Interface mutations in a minibinder against toxic anion resistance protein (TelA)

Target sequence: MSKINETGEAKNLANFEILITYVIGFGAIYKPSRASISVGNMQGQLVKAKDVVNELHVVLASWSNAVAAREIEFKPLRGLSTRLLNALKATDTPLQIIENVATINRKLQGKRASAKLTEEEKSALAAEGKAVNQISVSQRGYNNMLDHFDKLVKLLASIPQYKPNETELKVATLTLLYTKLQQLSMAVVATEIELSNVRLLRNELMYNLETGVVATAQDAKTYVKSVFGAGSAQYKQVSGLIFKMAK

Starting binder sequence: RIEEEIKKLIKKLEKVEDKLKAAIKRIKKLAKNPKASKEAKRAATKEIKELMKEIRKLMKEIEKLIKEQ

Backbone model:
């Protein structure tokens, strides 16, 4: 079961490095006319591929941290909204105005798992085409909560009787909290975009059918087979190095 | 006086937040464009980081003033 946690591209890169090492050891007989499988080109490919895989790990960690930080800071929001409504009820604000805040509070308390997509959201998902895995239900839930909280804070700011003495209930403090939650939500979006960009670059460097590491490694193995022969010790060394395409 | 300074800083904060929202929209468009350059994507990411840093600085200033109230 530890094999499931090992990435296929880590194996591809390790095997590519081993392949290059064997090819260097073959000496001057390894002299392909095809520039893409030259020792120099393969060494350059290895460096670029290692760099992008490292960048992918760094960005994955940033994304994971951003997701966790958002979850932690949104947890108390529903409870705070109820406190804000109760604080307003304790003033001499007209009941009709209090009901406006109560309506927003009910929306903040709403169903987490019942995210019905708007027609605009449905159209955007359909326009993406094939598989719809890019927008998570949890991301939409946080965006909805953030929107409702923004409206709640602005409505409270407009109510002259809402002047709590408690620092954590003051409009200025709530504005800072909104800003913090907004930044946490945006950090998730920004890191998701960065992650997508690094994944595209990794796919190109590793798995391009003509120029990727896997393709280059397979071409080099074929060249070794042709020059040294299928039964040669040299080919036997490299034939055991497996290179797998993504997914 | 303190309240006036807090309101002034909140207005400044809101302006920076609008810039950040616009920057996020721009990087989303760049991410969908397969021909967008690597440099353009990196510049957009840098802009977002700088705006978030400015927002955090403003938040600290506002928080300090709230505590003095």
């Amino acid at each position: 079961m530890s094999k499931i946690n090992e990435t296929g591209e880590a194996k591809n890169l390790a095997n590519f490095e081993i392949l290059i090492t064997y090819v260097i050891g073959f000496g001057a007989i390894y002299k392909p006319s095809r520039a893409s499988i030259s020792v120099g080109n393969m060494q350059g490919q290895l460096v670029k591929a290692k760099d992008v895989v490292n960048e992918l790990h760094v960005v994955l960690a940033s994304w994971s941290n951003a997701v966790a930080a958002r979850e932690i800071e949104f947890k108390p929001l529903r409870g705070l909204s109820t406190r804000l409504l109760n604080a307003l009820k304790a003033t001499d604000t007209p009941l009709q105005i209090i009901e406006n805040v109560a309506t927003i509070n009910r929306k903040l308390q709403g169903k987490r798992a019942s995210a019905k997509l708007t027609e605009e959201e449905k159209s955007a998902l359909a326009a993406e085409g094939k598989a719809v895995n890019q927008i998570s239900v949890s991301q939409r839930g946080y965006n909805n909560m953030l929107d409702h909280f923004d409206k709640l804070v602005k409505l409270l700011a407009s109510i002259p009787q809402y002047k709590p003495n408690e620092t954590e209930l003051k409009v200025a403090t709530l504005t800072l909290l909104y800003t913090k939650l907004q930044q946490l939500s945006m950090a998730v979006v920004a890191t998701e975009i960065e992650l997508s960009n690094v994944r595209l670059l990794r796919n190109e460097l590793m798995y391009n059918l003509e120029t990727g590491v896997v393709a280059t490694a397979q071409d080099a193995k074929t060249y070794v087979k042709s020059v040294f022969g299928a039964g040669s010790a040299q080919y036997k060394q490299v034939s055991g190095l497996i290179f797998k395409m993504a997914k | 006086r303190i309240e006036e300074e807090i309101k002034k800083l909140i207005k400044k904060l809101e302006k920076v937040e609008d810039k950040l929202k616009a920057a996020i929209k721009r990087i989303k468009k760049l991410a969908k464009n397969p021909k967008a350059s690597k440099e353009a994507k990196r510049a957009a990411t840098k802009e977002i980081k700088e705006l978030m840093k400015e927002i955090r600085k403003l938040m600290k200033e506002i928080e300090k003033l709230i505590k003095e109230q």

The 69-residue binder lays two helices against a helical stretch of TelA running from Ala172 to Asn197. Binder Ile10, Leu13 and Glu17 sit by target Thr175 and Thr179; Leu20, Lys21, Ile24 and Met52 surround target Met186; and Met59, Ile62 and Glu63 cover target Leu176. All structures and binding effects described here are computed, not measured. Each step is compared with the parent, the best design up to that point. Mutations are always in the binder, and residues numbered above 69 always belong to the target.

Step 1. E17Y/L20R is predicted to weaken binding greatly. In the parent, Glu17 hydrogen-bonds to Thr179 and Leu20 rests against Met186. The variant cannot be placed reliably, so its contacts are unknown. A charged arginine may suit the methionine surface poorly, but the tyrosine could also be responsible.

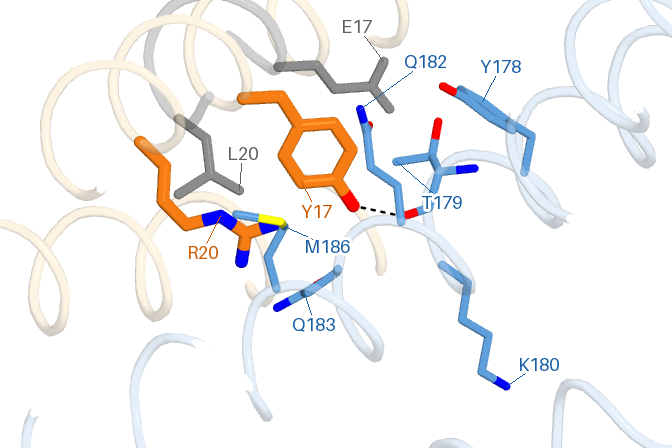
E17Y/L20R near target Thr179, Gln182 and Met186, with old side chains in gray, new ones in orange and target residues in blue. These views use one predicted model apiece and draw its polar contacts as dashes; the text follows the consensus of the predictions, so the two can differ.

Step 2. K28E/M59L also brings a large predicted weakening. Lys28 lies against Ile193, while Met59 spans Leu176, Thr179 and Lys180. No dependable binding mode emerges for the variant. Glutamate offers Ile193 less hydrocarbon than lysine does, and branched leucine may lack methionine's reach; either could matter.

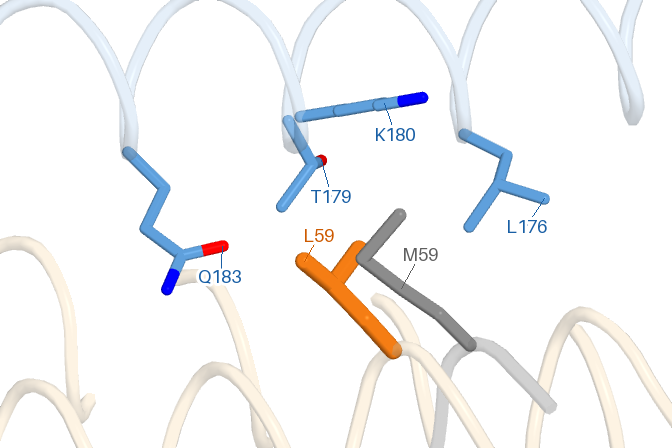
M59L with target Leu176, Thr179, Lys180 and Gln183.

Step 3. E17D/E63L leaves predicted binding essentially unchanged, and the parent is kept. The shorter Asp17 hydrogen-bonds to Gln182 instead of Thr179, and Leu63 touches Leu176 just as glutamate does. Exchanging one polar partner for another appears tolerable, and the more hydrophobic residue at 63 brings no evident gain.

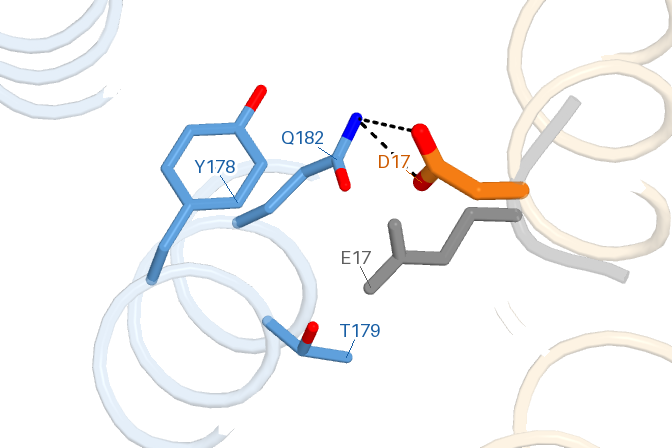
E17D with target Tyr178, Thr179 and Gln182.

Step 4. K21D/A31Q is predicted to weaken binding. The parent's Lys21 leans on Met186, and Ala31 only grazes Ile193 and Asn197. The variant's position is uncertain. Aspartate may bring its charge too near the methionine, or glutamine may crowd a space sized for alanine.

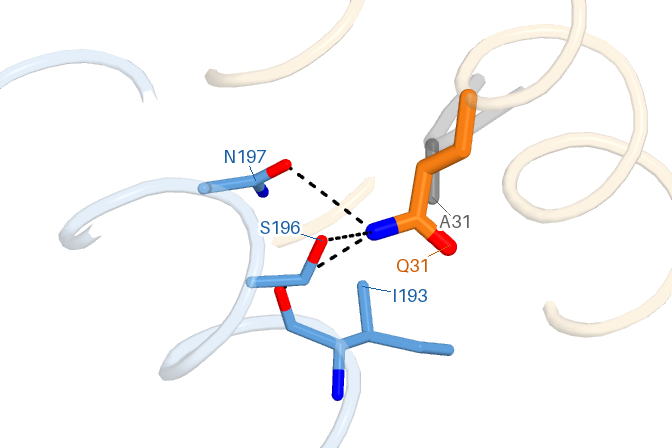
A31Q with target Ile193, Ser196 and Asn197.

Step 5. With L20A/K21R/I24K, predicted binding is weaker. All three original residues contact Met186, and the variant has no reliable placement. Shrinking one aliphatic side chain and making another charged plausibly strips the methionine of its nonpolar cover.

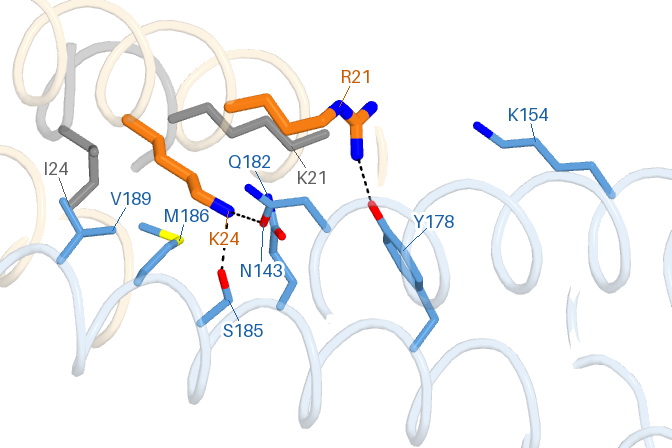
I24K and K21R near target Gln182, Ser185, Met186 and Val189.

Step 6. I24V makes no appreciable difference to predicted binding and is not adopted. Valine keeps the contact with Met186 despite having one carbon fewer, which suggests that this position tolerates a slightly smaller hydrophobic residue.

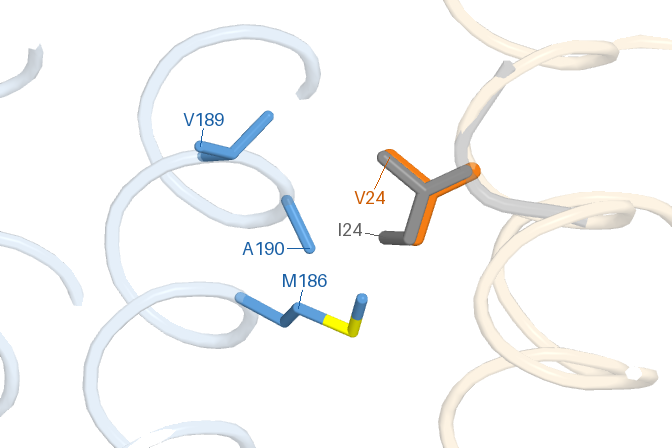
I24V with target Met186, Val189 and Ala190.

Step 7. E17T/K21P/K41T is predicted to be about neutral, so the starting design remains the parent. Thr17 gives up the hydrogen bond to Thr179, and the backbone bond between Met52 and Gln183 disappears. Pro21 and Thr41 still meet Met186 and Asn197, respectively. Neither hydrogen bond seems essential, although proline within a helix remains a general risk to folding.

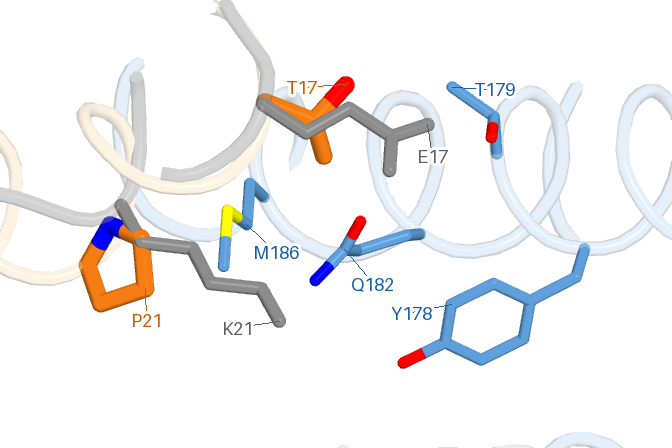
E17T/K21P with target Thr179, Gln182 and Met186.

Step 8. M59W/I62F is expected to weaken binding. Both parent residues lie on Leu176, and the variant cannot be positioned with confidence. Two large rings on neighboring helical turns may overfill this part of the interface, though their separate effects are unknown.

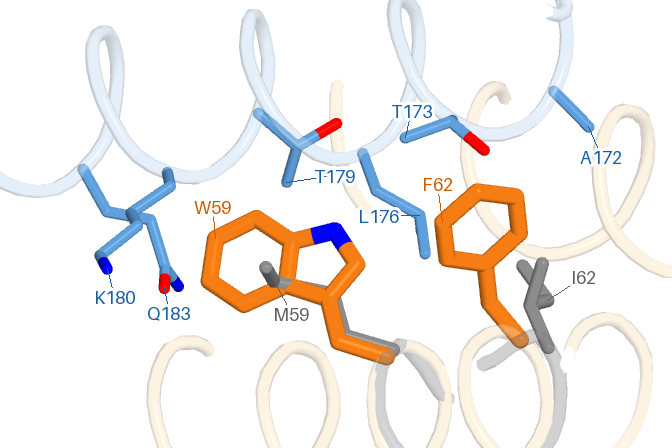
M59W/I62F laid onto the parent's pose, near target Ala172, Leu176, Thr179 and Lys180.

Step 9. M59F is predicted to strengthen binding and becomes the parent. Phe59 keeps the contacts with Leu176 and Lys180 but not Thr179. The hydrogen bonds from Glu17 to Thr179 and from the Met52 backbone to Gln183 are lost, as is the contact of Met52 with Met186. This single mutation thus helps despite these losses, perhaps because a rigid, flat ring fits well against leucine and the hydrocarbon stem of lysine.

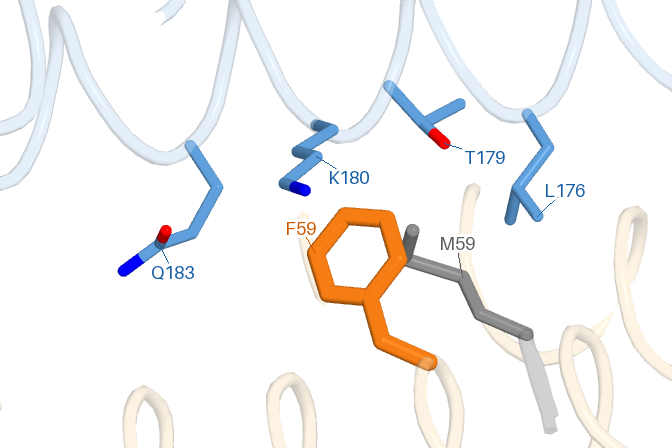
M59F with target Leu176, Thr179, Lys180 and Gln183.

Step 10. R42K/R56N further strengthens predicted binding and is carried forward. Neither residue at 42 has a persistent target contact here, and Asn56, like the arginine, only brushes Gln183. Glu17 gains a hydrogen bond to Gln182, but the contacts at the mutated positions do not explain the gain.

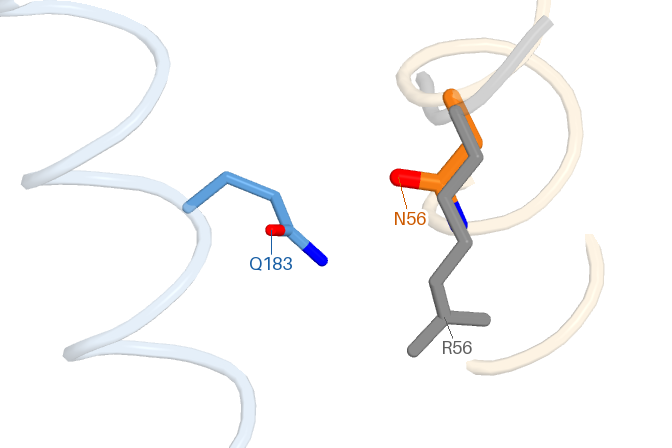
R56N with target Gln183.

Step 11. K38R/M52F/Q69L is predicted to strengthen binding, giving a new parent. Arg38 stays on Leu201 and adds a salt bridge to target Glu55. Where Met52 touches only Ala187, Phe52 covers Gln183, Met186 and Ala187. Leu69 comes just within reach of Lys170. Asn56 now hydrogen-bonds to Gln183, while Glu17 loses its bond to Gln182. The broader aromatic cover and the new charge pair are both plausible contributors, but neither is isolated.

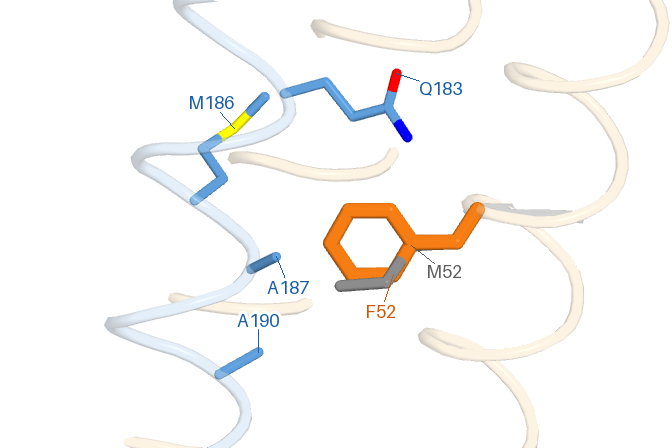
M52F with target Gln183, Met186, Ala187 and Ala190.

Step 12. For I62F/L69Q, the prediction is much weaker binding. Phe62 still touches Leu176, and Gln69 gains a hydrogen bond to Thr167. However, Phe59 loses Leu176 and gains Thr179, and Asn56 loses its bond to Gln183. The ring at 62 may displace its neighbor, which would also fit step 8, although I62F is never tested alone.

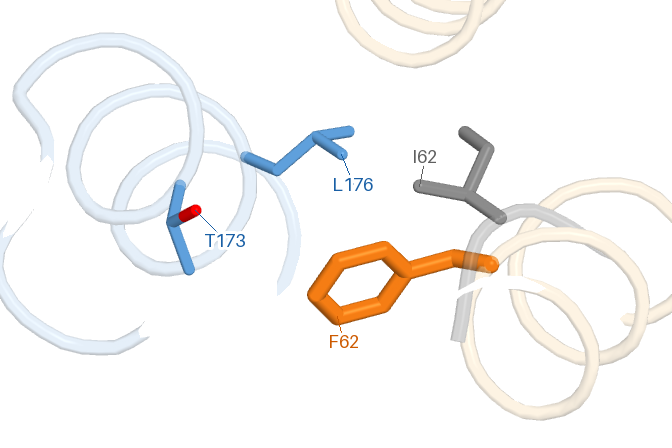
I62F near target Thr173 and Leu176, with the parent laid onto the variant's pose.

Step 13. I10F/E14F strengthens binding in the prediction and is retained. Phe10 extends the isoleucine's contact with Thr175 to include Leu176. Phe14 lies against Thr179, whereas the glutamate merely skims Thr175. Glu63 also regains Leu176, while Lys21 leaves Met186. The two rings probably bury more of the leucine and the threonine methyl groups from the first helix.

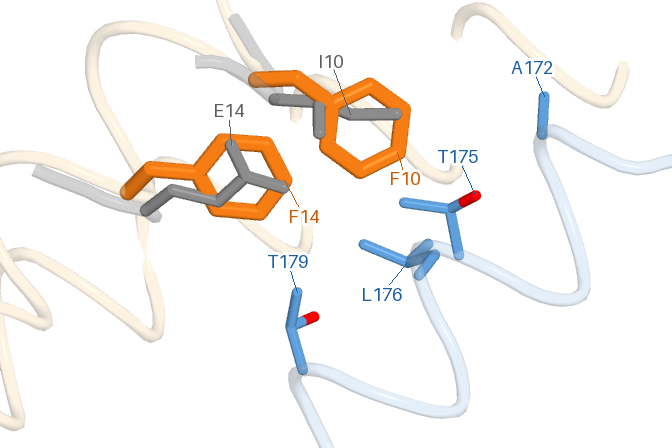
I10F/E14F with target Ala172, Thr175, Leu176 and Thr179.

Step 14. T45Y/I55Q is predicted to strengthen binding, and the variant becomes the parent. Thr45 reaches only Glu194, but Tyr45 also spreads over Ala190 and Thr191. Binder Gln55 replaces a nonpolar contact with Gln183 by a hydrogen bond, joined by another from the Phe52 backbone. Ile48 gains Ala190 and Phe10 gains Ala172, while the salt bridge from Lys49 to Glu194 is lost. Small target side chains likely leave room for the ring, and an amide suits the polar Gln183.

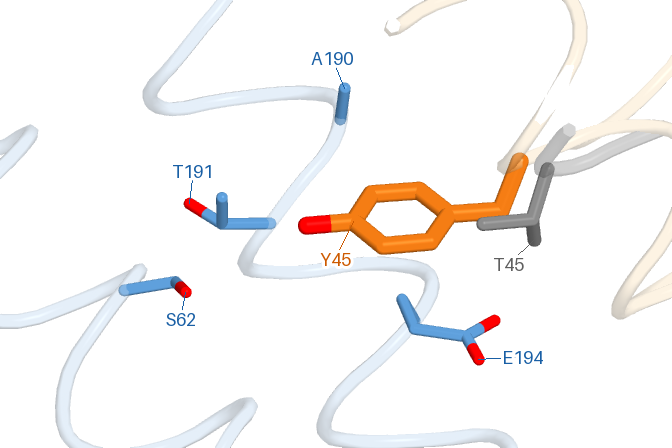
T45Y with target Ser62, Ala190, Thr191 and Glu194.

Step 15. K28Y/Y45K/N56G is predicted to weaken binding sharply and is discarded. Tyr28 keeps Ile193 and adds Ser123, Ala126 and Val132. Lys45 forms salt bridges with target Glu55 and Glu194 but abandons Ala190 and Thr191, and Ile48 also leaves Ala190. Both Gly56 and the Phe52 backbone lack the parent's hydrogen bonds to Gln183. The new contacts apparently fail to offset these losses, and glycine may also loosen the helix.

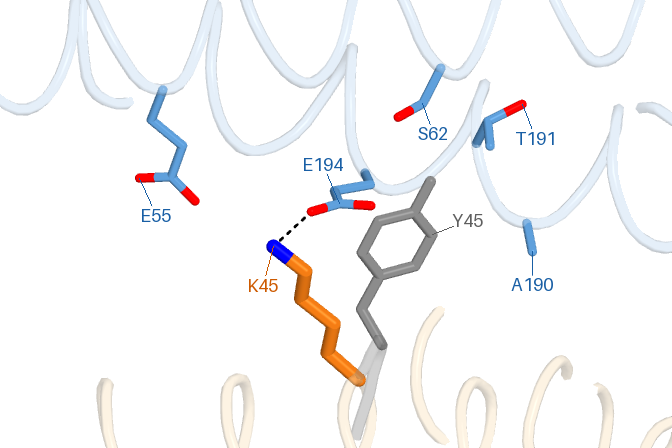
Y45K with target Glu55, Ser62, Ala190, Thr191 and Glu194.

The best design overall comes from step 14 and carries I10F/E14F/K38R/R42K/T45Y/M52F/I55Q/R56N/M59F/Q69L. It is predicted to bind far more strongly than the starting design, with a confidently modelled interface.

Final binder sequence: RIEEEIKKLFKKLFKVEDKLKAAIKRIKKLAKNPKASREAKKAAYKEIKELFKEQNKLFKEIEKLIKEL

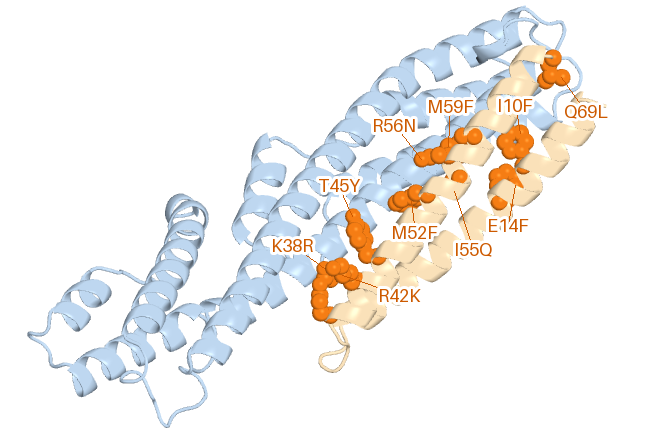
The final complex, with the target in pale blue, the binder in pale orange and side chains that differ from the start as orange spheres.

The predictions favor a binder that lays aromatic rings along the target helix: Phe10 and Phe14 over the region from Ala172 to Thr179, Phe59 on Leu176 and Lys180, Phe52 by Met186 and Ala187, and Tyr45 over Ala190 and Thr191. Only Phe59 is supported by a single mutation. Aliphatic residues at binder positions 20, 24, 62 and 66 complete the nonpolar surface, with Ile27 and Lys28 against Ile193.

The favored polar contacts are the amides of binder Gln55 and Asn56 at Gln183, and positive charge near target Glu55 and Glu194. In the final model Arg38 pairs with both glutamates, Lys42 with target Glu55, and Glu63 with Lys180. Binder position 17 accepts several small or polar residues.

The predictions disfavor variants with charge or lost bulk in the aliphatic cover of Met186, a ring at binder position 62, glycine at 56, or lysine in place of Tyr45. Each of these warnings rests on combined mutations, so the individual causes remain inferences.